# Minibinder variants against bacterial phosphotransferase system protein IIA

The target is bacterial phosphotransferase system protein IIA.

Target sequence: MTITRFLLPEDIVADLMSRKKEEVLAELAARIELRQPEIGRAELLKILLERERLGSTGIGDGVAIPHGKVKNAKELMLVFGRSLAGVDFNSLDGRPAQLFFLLVAPDQAVGEHLKMLARISRILKDSTTRKRLLDAPDAATVYNVIKEQDSSY

Starting binder sequence: MTEAVKRFVERFKRLYREYKARGEGFVKMLLDNGLWEEMFFGDWTPQESKDVQRETKKFIAKQ

Predicted complex (target, then binder):
Amino acid sequence: MTITRFLLPEDIVADLMSRKKEEVLAELAARIELRQPEIGRAELLKILLERERLGSTGIGDGVAIPHGKVKNAKELMLVFGRSLAGVDFNSLDGRPAQLFFLLVAPDQAVGEHLKMLARISRILKDSTTRKRLLDAPDAATVYNVIKEQDSSY
Amino acid sequence: MTEAVKRFVERFKRLYREYKARGEGFVKMLLDNGLWEEMFFGDWTPQESKDVQRETKKFIAKQ
């Protein structure tokens, strides 16, 4: 199981336009809608916000991994987003989130969901990788950094 | 708070102090010790999940 199986170059939002938590989640959800239009962005946003109410998925060090289960999802889907300005995400360490991995999974794919989250976490654990993602000049470079790290693990 | 939440929060605080004292990163602490997995995918009730997040954030804010 690799990240690049479920994250395509077109799923990179190198420059998120939104500055608020809900708006960032809506921007990311719109990319899922492009992948599978049967999953409406408004319905997905509702699911993501309900999950955030249990506790923010902003884990610290500029990283957030919003995620949700969607009954009609056909497969795991990933979207990567970057906000150089940072977004107040109510993260554990109180700092803004700049790197976002959105994970959407089918209800029945619990094991695959957890494995993918663990893999994303191991890549983002490395501060050098986080710096490379922040310093990347464009979406293609972001994708290649992720692909390189995905191959090493 | 339940006893399970209290035990997790005390473990979180201990590890946070240890990693900070060694100059090691916060996300590294979470991943080395399975704290990330436990916080988001442990056997928590919804209220316990909220309590874990609230108490760890409160602790971090004071550091």
């Amino acid at each position: 199981m690799t990240i690049t199986r479920f994250l395509l170059p077109e799923d990179i939002v190198a420059d998120l336009m939104s500055r608020k938590k809900e708006e960032v989640l809506a921007e990311l959800a719109a990319r899922i809608e492009l992948r599978q239009p049967e999953i409406g962005r408004a319905e997905l946003l509702k699911i993501l916000l309900e999950r955030e109410r249990l506790g923010s998925t902003g884990i610290g060090d500029g990283v957030a991994i919003p995620h949700g289960k969607v009954k009609n999802a056909k497969e795991l889907m990933l979207v990567f987003g970057r906000s150089l300005a940072g977004v107040d995400f109510n993260s554990l360490d109180g700092r803004p989130a700049q790197l976002f991995f959105l994970l959407v999974a089918p209800d029945q794919a619990v094991g695959e969901h957890l494995k993918m989250l663990a893999r994303i976490s191991r890549i983002l654990k490395d501060s050098t990788t986080r710096k490379r993602l922040l310093d990347a000049p464009d979406a293609a470079t972001v994708y290649n950094v992720i692909k390189e790290q995905d191959s090493s693990y | 708070m339940t006893e399970a939440v209290k035990r997790f929060v005390e473990r979180f605080k201990r590890l946070y102090r240890e990693y900070k004292a060694r100059g090691e990163g916060f996300v590294k602490m979470l991943l080395d010790n399975g704290l990330w997995e436990e916080m988001f995918f442990g056997d928590w009730t919804p209220q316990e999940s909220k309590d874990v997040q609230r108490e760890t954030k409160k602790f971090i804010a004071k550091q």

All structures and binding effects described here are computed predictions, and none has been measured.

## K57→I and I60→M

For the design with K57→I and I60→M, predicted affinity declines sharply. In the parent sequence, both residues sit on binder helix 4: K57 hydrogen-bonds to the side chain and backbone of target N90 and leans on L92, while I60 rests against target L92 and D93. Isoleucine cannot make those hydrogen bonds, but the variant has no reliable pose, and the effects of the two swaps cannot be separated. Neither is kept.

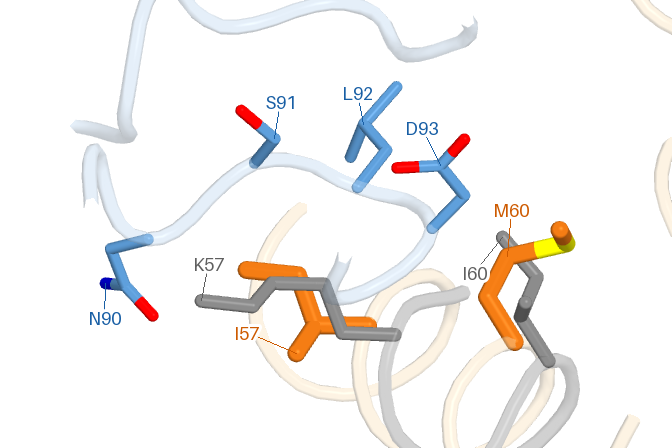
K57→I and I60→M overlaid on the parent pose, with old side chains gray, new ones orange, and target N90, S91, L92 and D93 blue. Throughout, dashed lines are the polar contacts of just the one model drawn; the description keeps to bonds found in a majority of the models.

## D32→S

The complex bearing D32→S is predicted to be about as tight as with the parent sequence. On binder helix 2, D32 forms a salt bridge with target K125, which serine only grazes. Binder K57 and I60 also lose their packing against target N90 and D93, respectively. The salt bridge appears dispensable, though D32 stays.

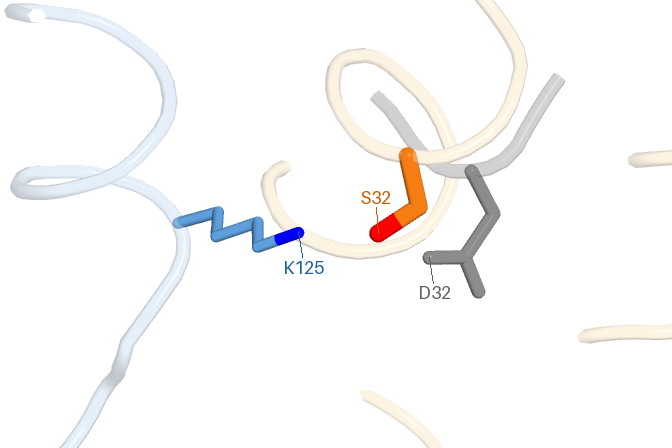
D32→S beside target K125.

## K57→N

Modelled binding moves downward after K57→N. Asparagine is polar but shorter than lysine and uncharged, so it may fail to reach target N90. The variant cannot be placed with enough confidence to check this, and K57 remains.

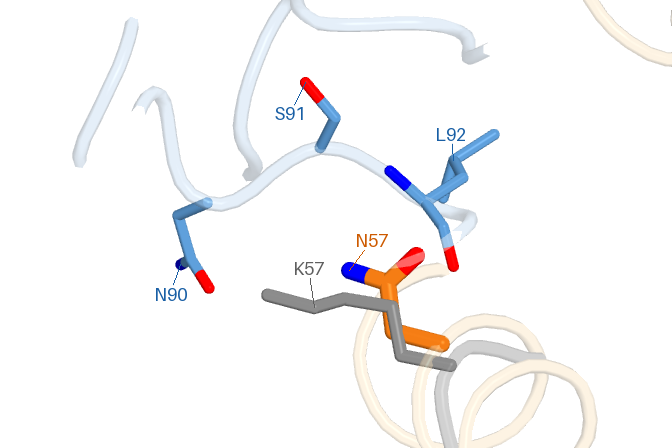
K57→N overlaid on the parent pose, near target N90, S91 and L92.

## V27→R

Under V27→R, predicted binding is far worse. V27, on binder helix 2, nestles against target D61 and K125 while its backbone hydrogen-bonds to D61. Arginine could in principle pair with that aspartate, but no dependable pose emerges. It may be too bulky for the space or be repelled by K125, and the swap is dropped.

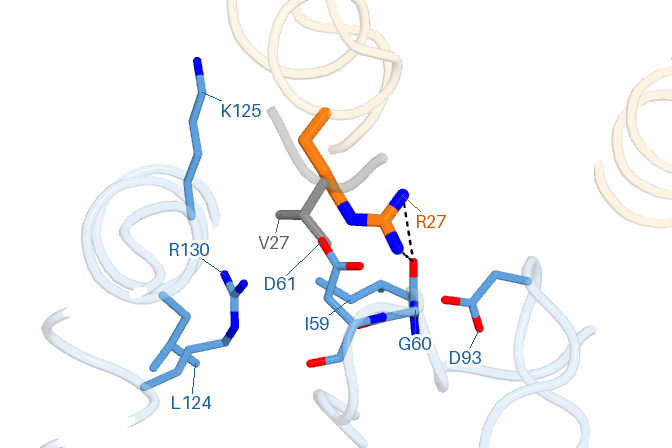
V27→R among target I59, G60, D61 and K125.

## K28→E and K57→S

Together, K28→E and K57→S are computed to be unfavorable for binding. K28, on binder helix 2, lies near the like charge of target K125, so glutamate might relieve a repulsion. Serine at 57, however, is probably too short to keep lysine's bonds to target N90. The bound arrangement is uncertain and neither swap is tested alone, so the cause stays open. Both lysines are retained.

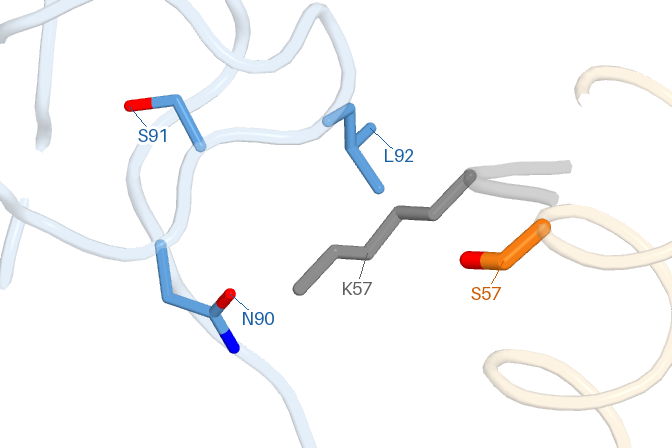
K57→S near target N90, S91 and L92.

## K57→M

The predicted change for K57→M is a decrease in binding. Methionine resembles lysine's long, flexible stem but lacks the charged tip that bonds to target N90. Although the new contacts are unresolved, this suggests that packing against target L92 is not enough. The parent sequence stands.

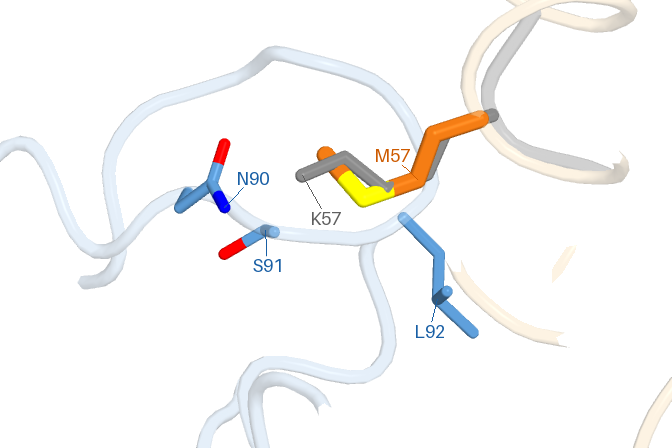
K57→M beside target N90, S91 and L92.

## K57→L

For the K57→L design, computed affinity falls steeply. Leucine puts a branched, nonpolar group where lysine donates hydrogen bonds to target N90. It may cover polar loop atoms without offering them a partner, though there is no trustworthy pose to confirm that. The swap is discarded.

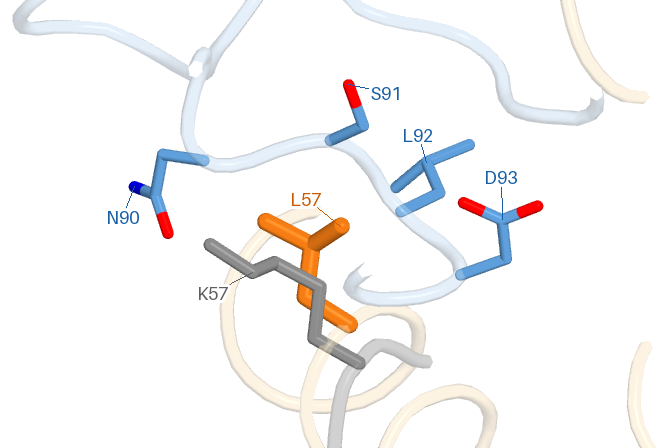
K57→L overlaid on the parent pose, with target N90, S91, L92 and D93.

## K57→T

The complex bearing K57→T is expected to be looser than with the parent sequence. Threonine's hydroxyl sits close to the backbone, probably out of reach of target N90, and the binder's placement is again uncertain. With polar and nonpolar replacements both losing ground, this site seems to need lysine's length and amino group together. K57 stays.

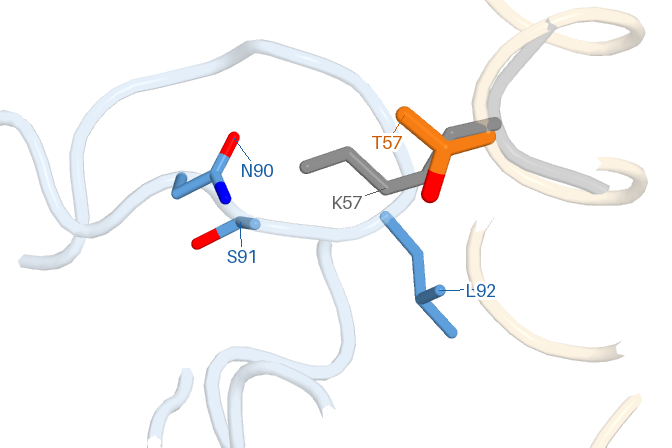
K57→T overlaid on the parent pose, near target N90, S91 and L92.

## F40→R and F41→S

Modelled binding moves neither clearly up nor down after F40→R and F41→S. On binder helix 3, F40 lies against target R51, S56, T57 and I59, and F41 against target H67, L114 and L117. Afterwards, R40 touches L117 and S41 has no lasting contact. Binder F26 gains a backbone hydrogen bond to target D61, while binder Q53 loses its bond to target S56. These contacts do not explain why so much lost packing costs so little. Both phenylalanines remain.

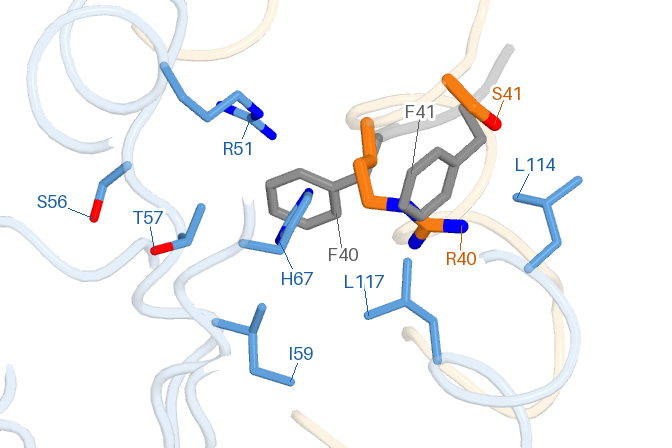
F40→R and F41→S with target R51, S56, T57, I59, H67, L114 and L117.

## F41→I

Under F41→I, predicted binding is essentially unaffected. Isoleucine keeps the nonpolar contacts with target L114 and L117 but gives up H67. Elsewhere, binder F40 picks up target L92, and binder I60 leaves target D93. An aromatic ring therefore seems optional at 41, but the swap brings no gain and is not kept.

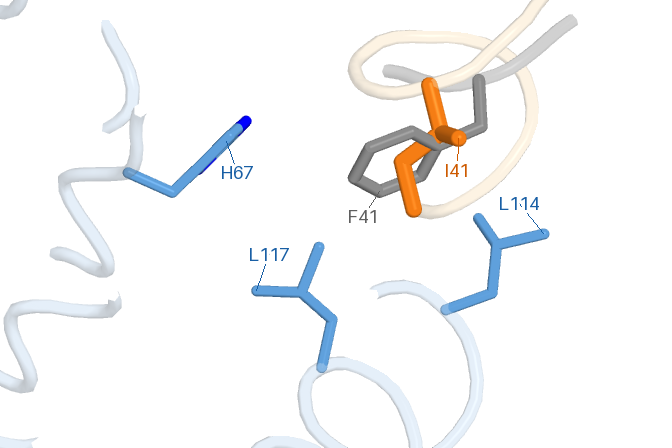
F41→I beside target H67, L114 and L117.

## K28→Q and D32→W

The computed effect of K28→Q with D32→W is unfavorable for binding. The swaps remove both binder charges near target K125, the repelling lysine and the salt-bridging aspartate. Since serine is tolerated at 32, tryptophan's bulk or the change at 28 is a likelier cause than the missing bridge. No reliable pose is available to decide, and both swaps are dropped.

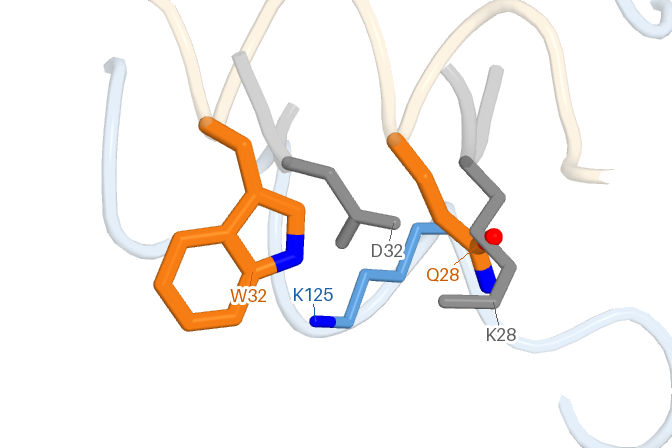
K28→Q and D32→W around target K125.

## W36→L and S49→A

The predicted change for W36→L with S49→A is a large increase in binding. On binder helix 3, W36 contacts target I59 and L117, and the smaller leucine keeps I59. On helix 4, S49 only brushes target L54, whereas alanine settles against it. Binder F40 also gains target H67, binder F41 gains target H113, and binder K50 forms a backbone-to-backbone hydrogen bond with L54.

Removing tryptophan's bulk may let both helices seat more closely, and alanine suits both a helix and a nonpolar neighbor. Neither swap can be credited alone. This design becomes the parent sequence.

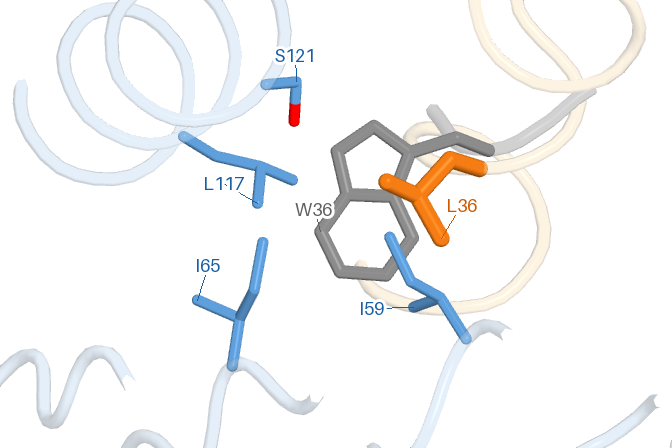
W36→L among target I59, I65, L117 and S121.

## I60→R

For the I60→R design, predicted affinity declines. Binder I60 rests on target L92, and arginine trades that packing for a hydrogen bond to the L92 backbone and contact with D93. Binder Q53 gains contact with L92, but binder F26 loses target G60. Nonpolar cover of the leucine seems worth more than the added polar bond, so I60 stays.

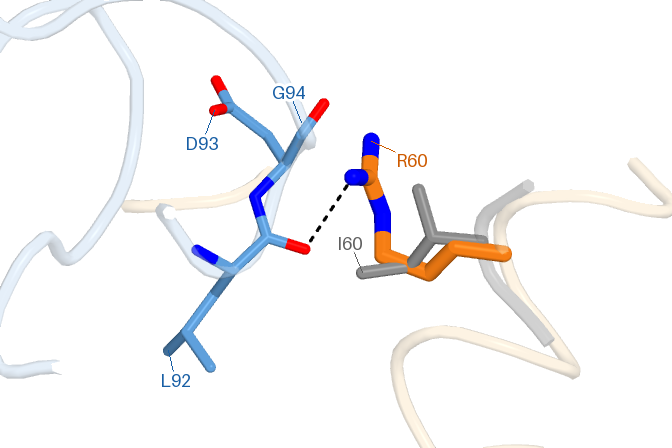
I60→R near target L92, D93 and G94.

## K50→R

The complex bearing K50→R is expected to be about as tight as with the parent sequence. At this position on binder helix 4, either residue lies against target L54 and makes the same backbone-to-backbone hydrogen bond. That bond uses no side-chain atoms, which probably explains the tolerance. K50 is retained.

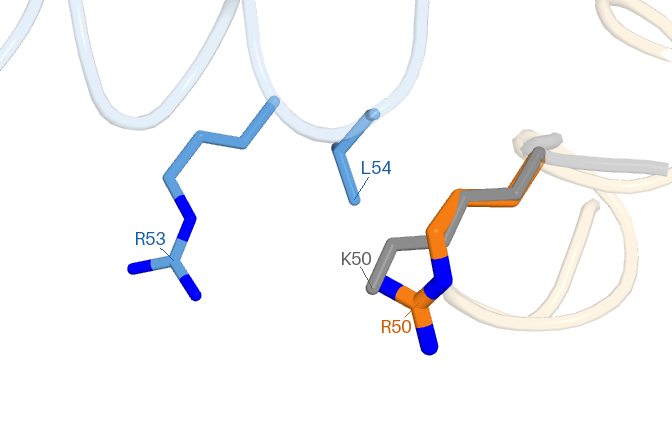
K50→R beside target R53 and L54.

## Q53→V

Modelled binding stays roughly level after Q53→V. On binder helix 4, Q53 touches target G55 and hydrogen-bonds to the backbone of S56. Valine keeps only the G55 contact, suggesting that the bond adds little, perhaps because water satisfies the same groups in the unbound proteins. The swap is not carried forward.

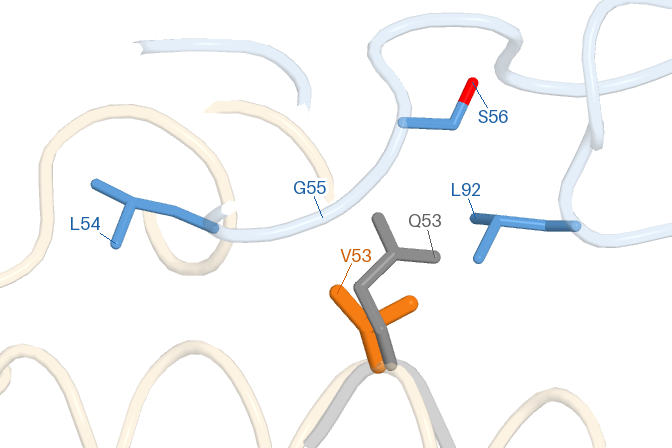
Q53→V with target L54, G55, S56 and L92.

## Q53→F

Under Q53→F, predicted binding is far better. Phenylalanine also gives up the hydrogen bond to target S56, but its ring spans target G55, S56, N90 and L92. Binder K57 shifts one hydrogen bond from the backbone of target N90 to that of S91. Given valine's neutral result, the gain probably comes from a side chain broad enough to bridge both loops. This design becomes the parent sequence.

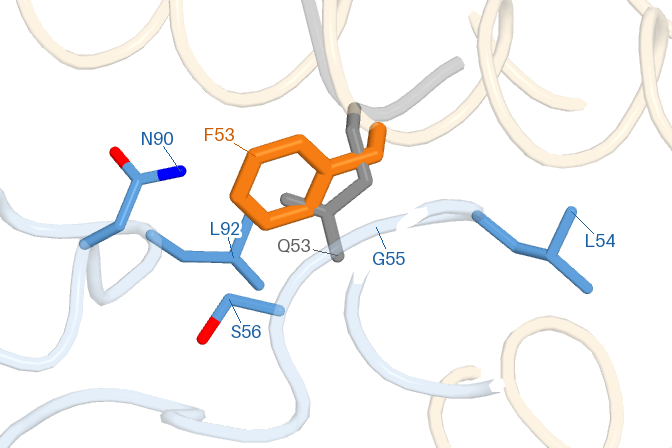
Q53→F among target L54, G55, S56, N90 and L92.

## L31→V

The computed effect of L31→V is favorable for binding. On binder helix 2, valine touches the same target residues as leucine, S121 and K125. The new contacts lie elsewhere: F12 on binder helix 1 reaches target L92, and binder I60 regains target D93. The shorter side chain may let the binder settle closer, though the local contacts alone do not explain the gain. The swap is kept.

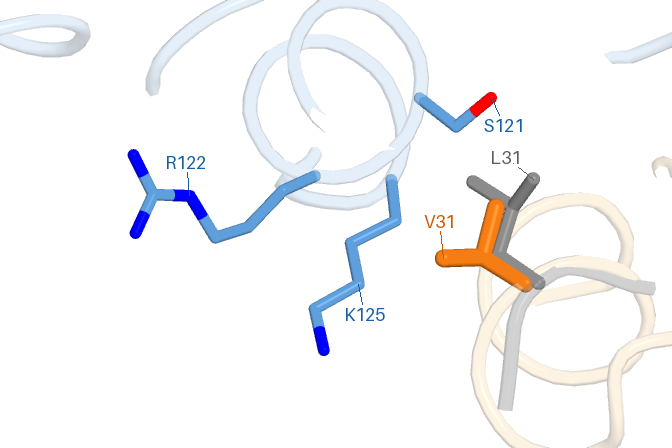
L31→V beside target S121, R122 and K125.

## L31→V, W36→L, S49→A and Q53→F together

The best design overall carries these four swaps and is predicted to bind far better than the starting sequence, with a confidently modelled interface.

Final binder sequence: MTEAVKRFVERFKRLYREYKARGEGFVKMLVDNGLLEEMFFGDWTPQEAKDVFRETKKFIAKQ

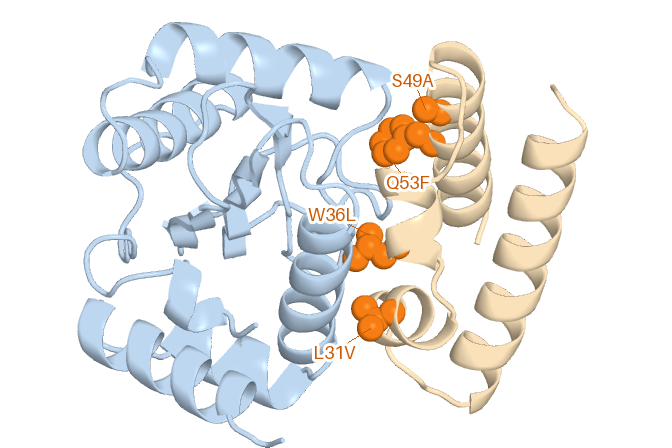
The whole final complex, with the target pale blue, the binder pale orange, and the side chains from L31→V, W36→L, S49→A and Q53→F as orange spheres.

The predictions favor a binder that surrounds target L92 with nonpolar side chains, here F12, F26, M39, F53 and I60. Binder position 53 does best with a broad aromatic ring reaching from target G55 to L92, and position 57 with lysine, which hydrogen-bonds to target N90 and S91. Near target D61, S121 and K125, compact valines suit binder positions 27 and 31. Leucine at 36 and alanine at 49 are favored as a pair. Binder F40 and F41 cover the patch around target H67 and L117 but tolerate the swaps tried, as do D32 and K50.

The predictions argue against replacing binder K57, placing arginine at 27 or 60, or combining Q28 with W32. They also give little weight to the salt bridge with target K125 or the hydrogen bond to target S56. Apart from K57, close fit appears to matter more on this surface than polar side-chain contacts.